A binder for this site on the DUF7739 domain-containing protein from Streptomyces faced a mixed chemical problem. Two helices offered greasy side chains, a short strand offered backbone hydrogen bonds, and charges of both signs lay scattered around them. Any polar group buried there would give up its water and need a partner in return.

Every effect on binding that I describe, like every structure, came from a computer prediction and was never measured in a laboratory.

The target's sequence was: MGWTISHGTPTGAPTTRSYNWIGTVAENLANALTSRDWALLRPVFNRGSGDPFDISPDGARTTAALLRQAAESGLMTPETAKDARLLADAADRAATVGHLWQWS

The starting nanobody was: QVQLVESGGGLVQVGGSLRLSCVVSGSVSNILWMGWYRQAPGKRREMVADISVNNLEIYAGSVKGRFTISRDNAKKTSYLQMNNVKPEDTGVYYCRLEASGEYWGQGTQVTVSS

The two are predicted to dock like this:
Amino acid sequence: MGWTISHGTPTGAPTTRSYNWIGTVAENLANALTSRDWALLRPVFNRGSGDPFDISPDGARTTAALLRQAAESGLMTPETAKDARLLADAADRAATVGHLWQWS
Amino acid sequence: QVQLVESGGGLVQVGGSLRLSCVVSGSVSNILWMGWYRQAPGKRREMVADISVNNLEIYAGSVKGRFTISRDNAKKTSYLQMNNVKPEDTGVYYCRLEASGEYWGQGTQVTVSS
């Protein structure tokens, strides 16, 4: 079971990520960010349910910035830092086209 | 003491619009999220929309494109603009604040009728 992450355009292919993959990234983010910055991301990454949700284009840009900050910190494993940058790229694509960043 | 005071609930026709407001009164520090949750009879309380202090907006998929959350920092107020309402939007809407603690309003009833 996992998330389908997209920005709803024909040019943006959806990406499927397992709950375990997202959970591993989330654990590393929590360790790499300040408690305040993690609290600003936690509702995206640690929701406790599989209910679909959307993030505004500006929110996706903000999320990408925090993901890159964590990836640049030196406090994530190299693989989870790479994974965080992949998610940041997806969030930035949604923001750039002005579409909702969709998790379903 | 921190209180969340909700307003704007009531009866609205299908396809109509309604605007909910939530004002934070009292002293609170370190506001992180202001949000709206709803609960219909026999259902779990669910997130409808959430907005962070840095304007990250999250919406339930069920309200996609119909609801907009916003906030006014000077007034310590969040707003939920509900457009094109549907019968399934009927329920009690609760304001939530995450800061140094978690706070909830008492809820305001929204009823969508034909």

Numbering ran sequentially along each chain, without an antibody scheme, and every swap was in the binder. At the start, Leu32 and Trp33 of the binder's CDR1 loop rested on the target helix around Leu40. CDR2 ran alongside the target's strand, and Glu98 of CDR3 paired with the target's Arg42.

We began with asparagine 54 to methionine and glutamate 57 to histidine, both in CDR2, which probably left the binder holding the target far less tightly. Methionine reached the target's Thr62, but histidine lost the backbone hydrogen bond to the target's Ser56 and only grazed its Asp54. That loosened pairing may have outweighed the new contact.

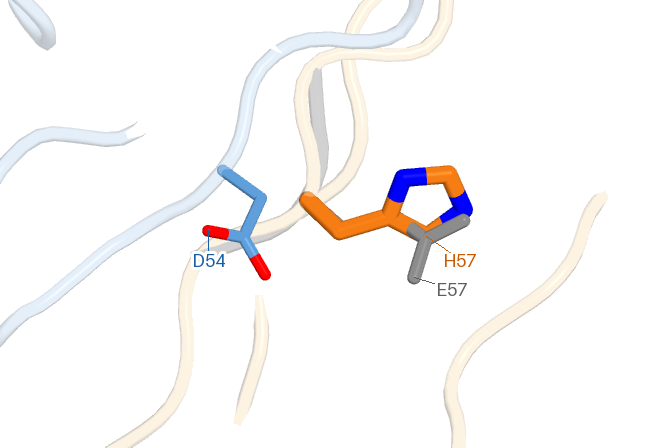
Glutamate 57 to histidine near the target's Asp54, with the old binder overlaid on the new pose; in close-ups the old side chain is gray, the new one orange and the target's residues blue. Here and below, any dashes link polar atoms that lie close in one sampled model; the description keeps to bonds found in a majority of the models.

Carrying tryptophan 33 to phenylalanine and isoleucine 58 to lysine, the modelled complex appeared less stable than the starting one. Tryptophan had hydrogen-bonded to the backbone of the target's Ala39, and isoleucine had lain against its Pro43 and Phe53. Phenylalanine cannot make that bond, and lysine brings charge to a greasy patch. The binder settled elsewhere, near the target's Glu27.

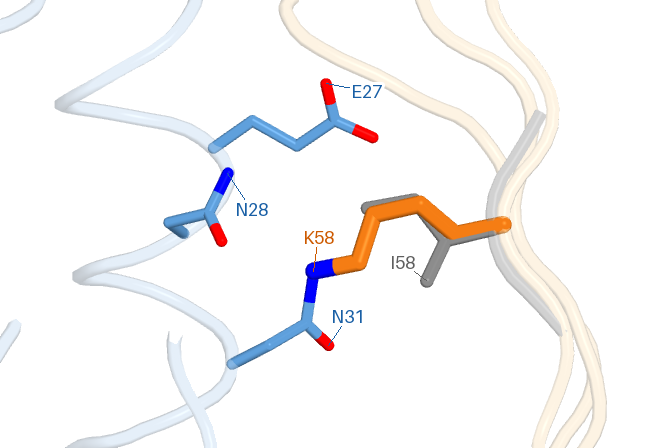
Isoleucine 58 to lysine with the target's Glu27, Asn28 and Asn31, the old binder overlaid on the new pose.

Under glutamate 57 to glutamine and glutamate 98 to tryptophan, predicted binding was better. Glutamine kept the backbone bond to the target's Ser56 while shedding a negative charge near its aspartates. Tryptophan traded the salt bridge with the target's Arg42 for close contact, a pairing that aromatic rings and arginine often favor. Either could have helped, and both were carried forward.

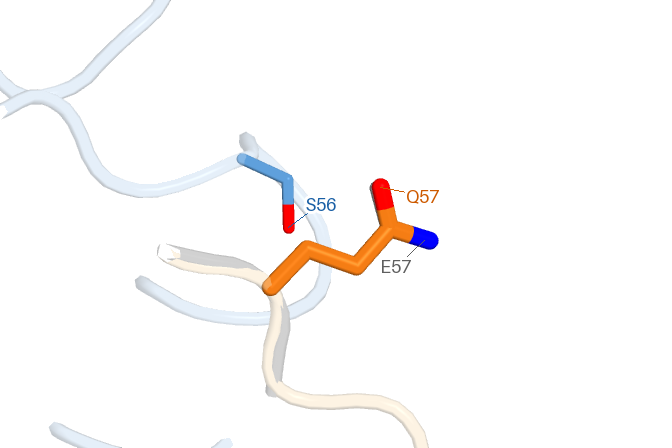
Glutamate 57 to glutamine beside the target's Ser56.

Following asparagine 54 to glycine and tryptophan 98 to glutamate, the candidate was expected to bind far less tightly than the best design so far. The salt bridge to the target's Arg42 returned, while position 54 still only brushed the target. Losing the ring or making CDR2 more flexible could have been responsible.

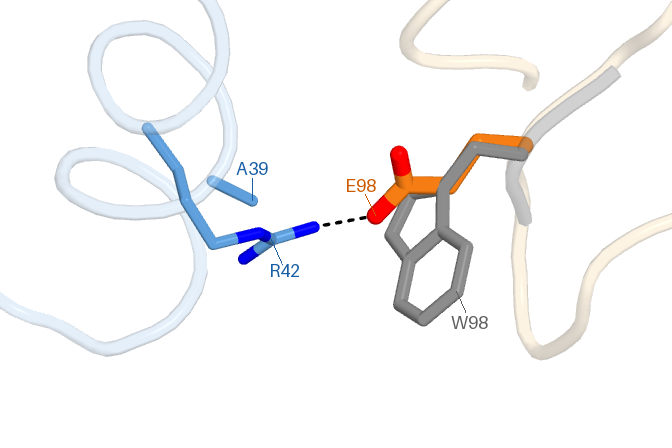
Tryptophan 98 to glutamate with the target's Ala39 and Arg42.

Tryptophan 33 to phenylalanine with tryptophan 98 to asparagine probably weakened the binder's grip. Phenylalanine still covered the target's Leu40 and Pro43 but lacked the bond to Ala39, and asparagine let go of the target's Arg42. New contacts along CDR2 apparently did not make up the difference.

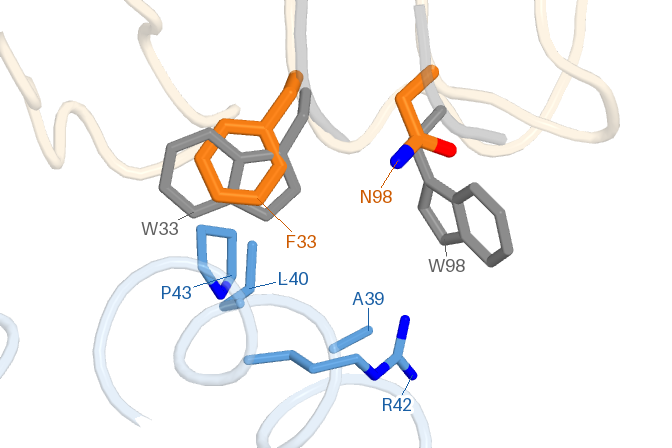
Tryptophan 33 to phenylalanine and tryptophan 98 to asparagine with the target's Ala39, Leu40, Arg42 and Pro43.

With leucine 32 to tyrosine and asparagine 54 to aspartate, the computed complex looked less stable than the best design so far. Tyrosine kept leucine's contacts and added the target's Ala39, and aspartate formed a salt bridge with its Arg36. These gains did not explain the outcome, though stripping water from a charge can cost more than a bridge repays.

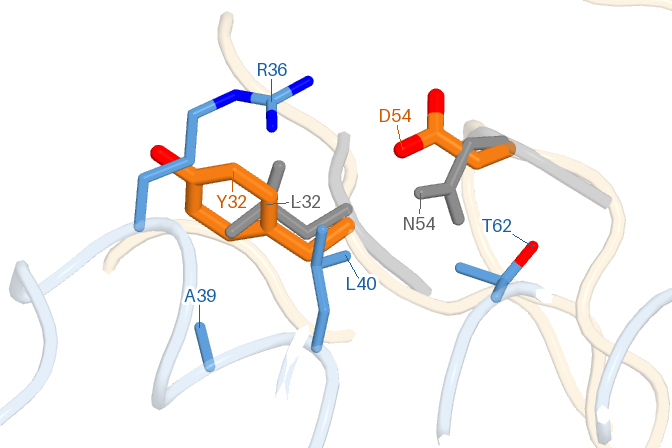
Leucine 32 to tyrosine and asparagine 54 to aspartate with the target's Arg36, Ala39, Leu40 and Thr62.

Under leucine 56 to phenylalanine and serine 100 to glycine, predicted binding improved. Leucine, in CDR2, had rested only on the target's Gly59, where the missing side chain leaves room. Phenylalanine also reached the target's Val44, Ile55 and Thr62, spanning the two helices. Position 100, in CDR3, made no lasting contact either way, so the ring was the likelier cause, though it was not tested alone. Both swaps stayed.

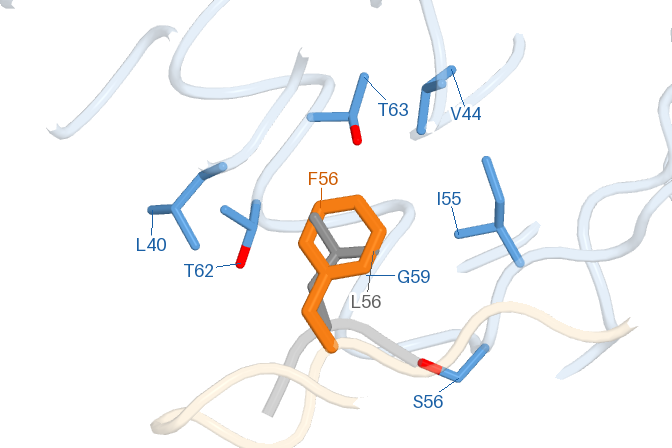
Leucine 56 to phenylalanine among the target's Val44, Ile55, Gly59 and Thr62.

After isoleucine 58 to glutamine and tyrosine 59 to arginine, the binder was expected to hold far less tightly than the best design so far. Glutamine hydrogen-bonded to the target's Arg47, and arginine added a salt bridge to its Asp54 while keeping the backbone bond. But isoleucine's contact with the target's Pro43 and Phe53 was gone, suggesting that exposed polar pairs were poor payment for nonpolar burial.

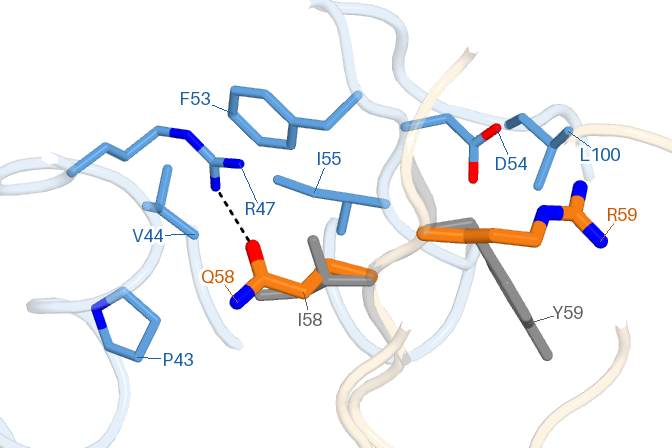
Isoleucine 58 to glutamine and tyrosine 59 to arginine with the target's Pro43, Arg47, Phe53 and Asp54.

Isoleucine 58 to arginine with tyrosine 59 to leucine probably left the binder much weaker. No reliable placement emerged, so there were no new contacts to read. Leucine could in principle have kept tyrosine's backbone bond, which made a charge facing the target's Pro43 and Phe53 the stronger suspect.

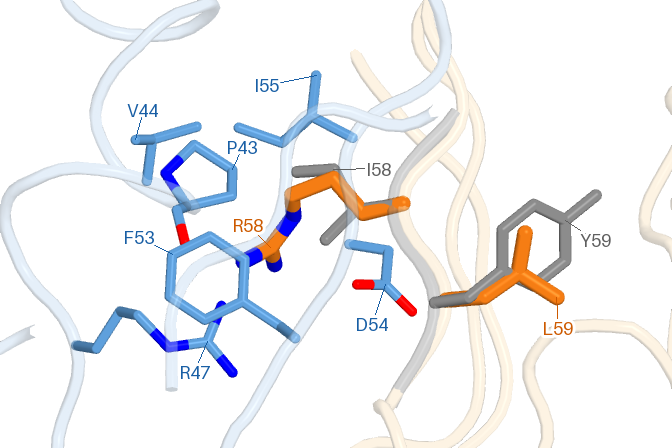
Isoleucine 58 to arginine and tyrosine 59 to leucine, overlaid on the earlier pose near the target's Pro43, Phe53 and Asp54.

Carrying phenylalanine 56 to leucine and glutamine 57 to threonine, the modelled complex appeared far less stable than the best design so far. Threonine stayed bonded to the target's Ser56, but leucine fell short of its Val44 and Ile55, and the binder's Leu32 slipped off the target's Ala39 and Leu40. A less filled hollow may have unsettled the wider fit.

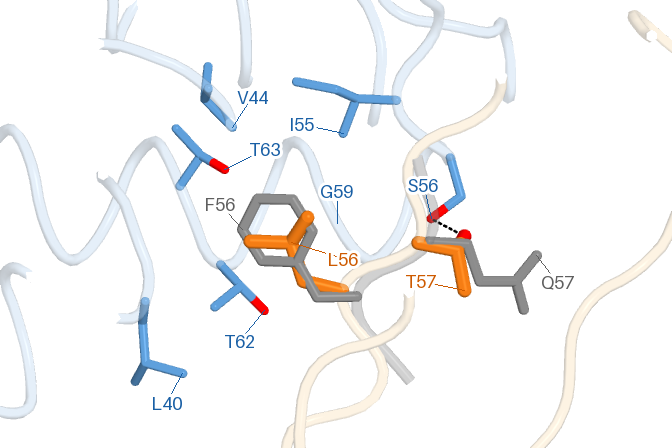
Phenylalanine 56 to leucine and glutamine 57 to threonine with the target's Val44, Ile55, Ser56 and Gly59.

Under leucine 32 to threonine and aspartate 50 to arginine, predicted binding was far worse, and the binder's position became uncertain. Threonine offered less greasy surface for the target's Ala39 and Leu40. Aspartate, in CDR2, had only skimmed the target's Pro43, and a long cation there might have crowded the interface or repelled the target's Arg47.

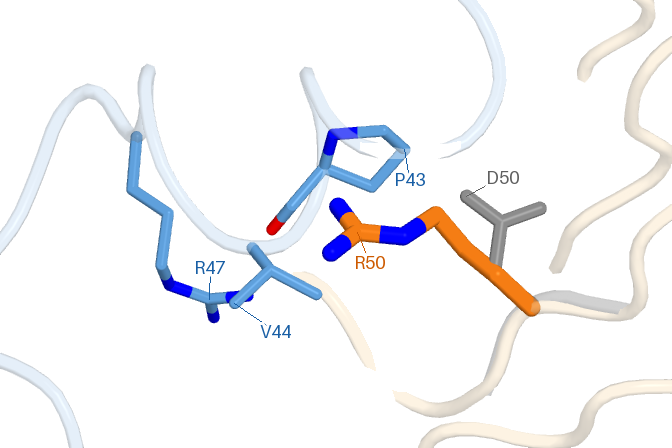
Aspartate 50 to arginine, overlaid on the earlier pose near the target's Pro43, Val44 and Arg47.

Following phenylalanine 56 to tryptophan and isoleucine 58 to alanine, the candidate was expected to bind much less tightly than the best design so far. Its docking could not be trusted. Tryptophan may have overfilled the space above the target's Gly59, or alanine may have left its Pro43 and Phe53 uncovered.

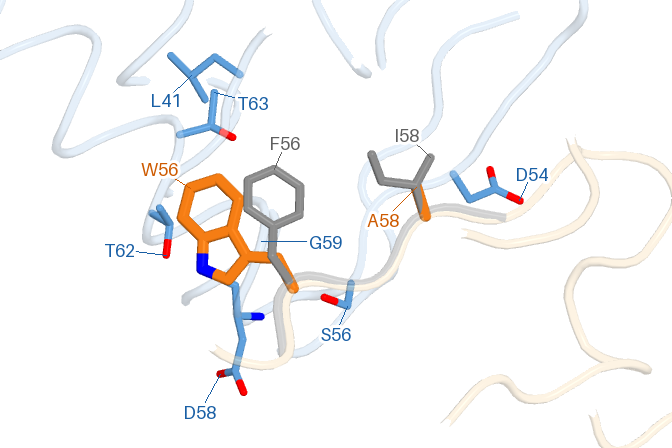
Phenylalanine 56 to tryptophan and isoleucine 58 to alanine, overlaid on the earlier pose near the target's Leu41, Asp54, Gly59 and Thr62.

Leucine 32 to histidine with isoleucine 58 to valine probably weakened binding greatly. Again no dependable arrangement appeared. Histidine put a polar ring where leucine had met the target's Leu40, and valine shortened the reach toward its Phe53. Valine is a mild change, but with this partner its own effect remained unknown.

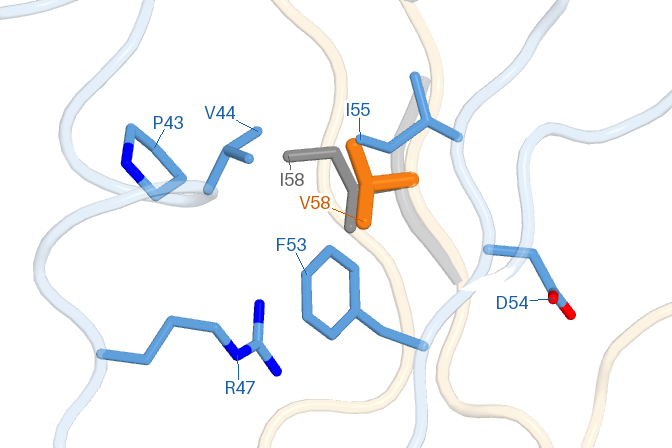
Isoleucine 58 to valine, overlaid on the earlier pose near the target's Pro43, Val44 and Phe53.

With tryptophan 33 to phenylalanine and serine 52 to phenylalanine, the computed complex looked far less stable than the best design so far. The new CDR2 ring at 52 took over the target's Leu40 and Pro43, while position 33 lost its hold, including the bond to Ala39. The binder's Phe56 also left the target's Val44. The rings seemed to compete for one patch.

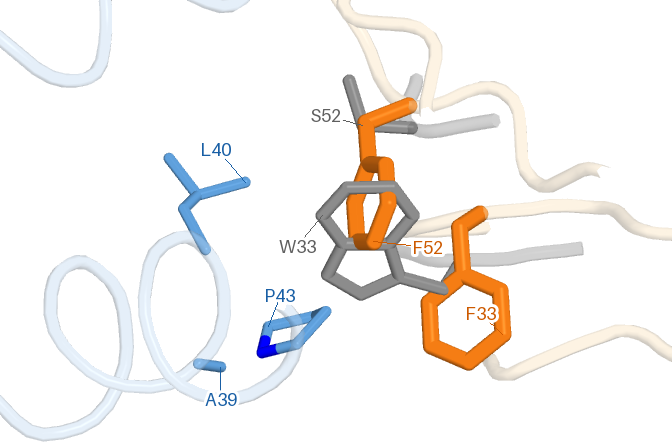
Tryptophan 33 to phenylalanine and serine 52 to phenylalanine with the target's Ala39, Leu40 and Pro43.

Under serine 52 to alanine and asparagine 54 to arginine, predicted binding was better, and both swaps were kept. Alanine, like serine, only brushed the target's Leu40. Position 54 shifted from the target's Arg36 toward its Asp58 and Thr62, still touching lightly. Meanwhile the binder's Asn55 gained hydrogen bonds with the target's Ser56 and Asp58. The benefit may have come from a resettled loop or a positive charge near that aspartate, although similar Asn55 bonds had not rescued the previous candidate.

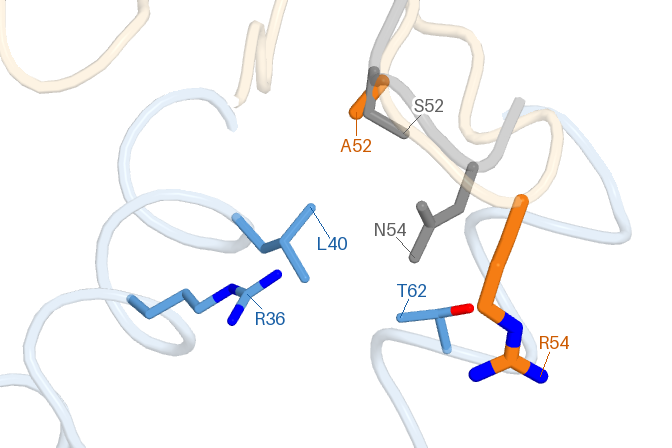
Asparagine 54 to arginine and serine 52 to alanine with the target's Arg36, Leu40 and Thr62.

After leucine 32 to phenylalanine and phenylalanine 56 to leucine, the binder was expected to hold far less tightly than the best design so far. Both positions left their patches, with 32 moving to the target's Glu27 and Ala30, and 56 to its Ser35. Moving the ring between loops preserved overall greasiness, so shape presumably mattered too.

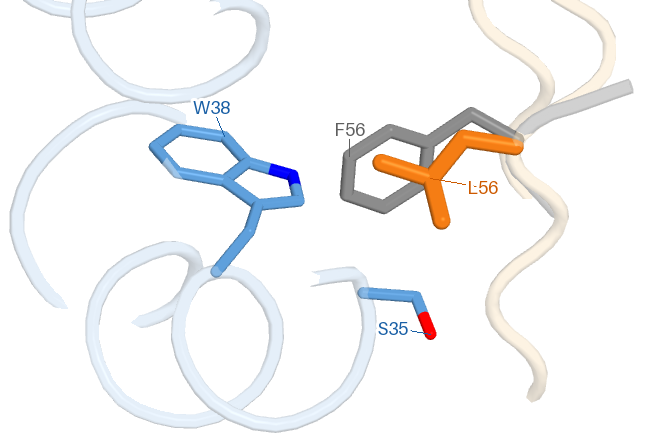
Phenylalanine 56 to leucine with the target's Ser35 and Trp38, the old binder overlaid on the new pose.

Tyrosine 59 to glutamate with tryptophan 98 to tyrosine probably loosened binding. The backbone bond to the target's Asp54 survived, but glutamate put a like charge beside it. Tyrosine at 98 met the target's Ala39 instead of Arg42, and the binder's framework Lys64 lost the target's Leu100. Either swap could have carried the cost.

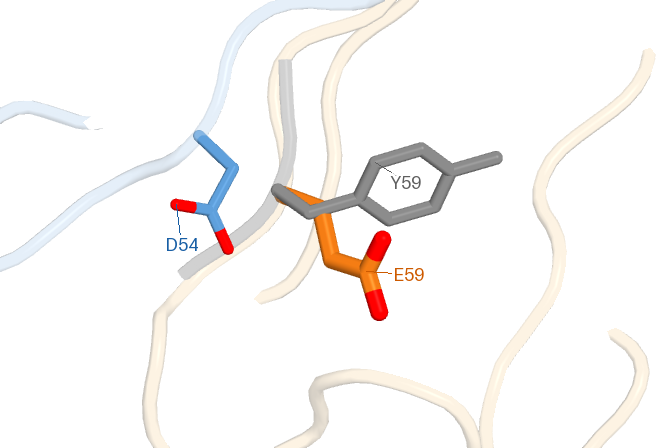
Tyrosine 59 to glutamate beside the target's Asp54.

Carrying arginine 54 to lysine and tyrosine 59 to asparagine, the modelled complex appeared about as stable as the best design so far, which stayed in place. Lysine kept a positive charge near the target's Asp58, and asparagine kept the backbone bond to its Asp54. The binder's Lys64 again lost its contact, so neither that contact nor the tyrosine ring seemed essential.

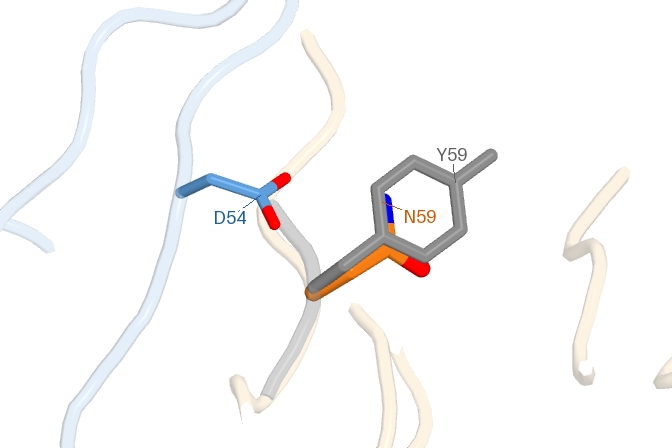
Tyrosine 59 to asparagine beside the target's Asp54.

Under leucine 32 to phenylalanine and glutamine 57 to asparagine, predicted binding was far worse. Phenylalanine again left the target's Ala39 and Leu40 for the area around its Glu27, and asparagine lost glutamine's bonds to the target's Ser56. Both candidates with this ring at 32 had drifted alike, hinting that it fitted the original patch poorly.

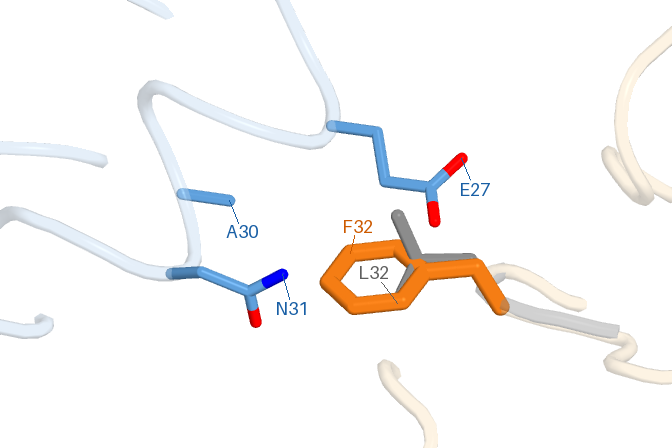
Leucine 32 to phenylalanine with the target's Glu27, Ala30 and Asn31, the old binder overlaid on the new pose.

The best design overall carried serine 52 to alanine, asparagine 54 to arginine, leucine 56 to phenylalanine, glutamate 57 to glutamine, glutamate 98 to tryptophan and serine 100 to glycine. It was predicted to bind far better than the start, with a confidently modelled interface.

Its sequence was: QVQLVESGGGLVQVGGSLRLSCVVSGSVSNILWMGWYRQAPGKRREMVADIAVRNFQIYAGSVKGRFTISRDNAKKTSYLQMNNVKPEDTGVYYCRLWAGGEYWGQGTQVTVSS

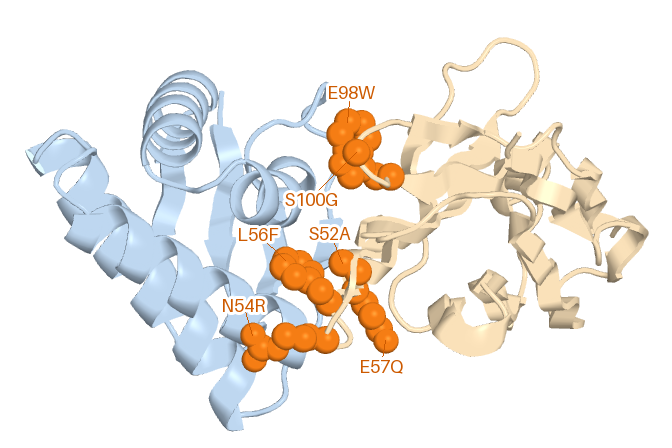
The whole final complex, target pale blue and binder pale orange, with side chains that differ from the start as orange spheres.

So what did this target want? Allowing that swaps always came in pairs, the predictions favored closely fitted nonpolar side chains on the binder: Leu32 on the target's Ala39 and Leu40, Trp33 bonding to its Ala39 backbone, Phe56 between its helices, Ile58 over its Pro43 and Phe53, and Trp98 against its Arg42. They favored an unbroken backbone pairing from binder positions 57, 59 and 61 to the target's Ser56, Asp54 and Pro52, with glutamine at 57 and tyrosine or asparagine at 59. Nearby, they preferred a small residue at 52, a positive one at 54, and Asn55 bonding to the target's Asp58. They disfavored polar or shorter residues at 58, rings at 32 and 52, resizing the rings at 33 and 56, and giving up nonpolar contact for a salt bridge.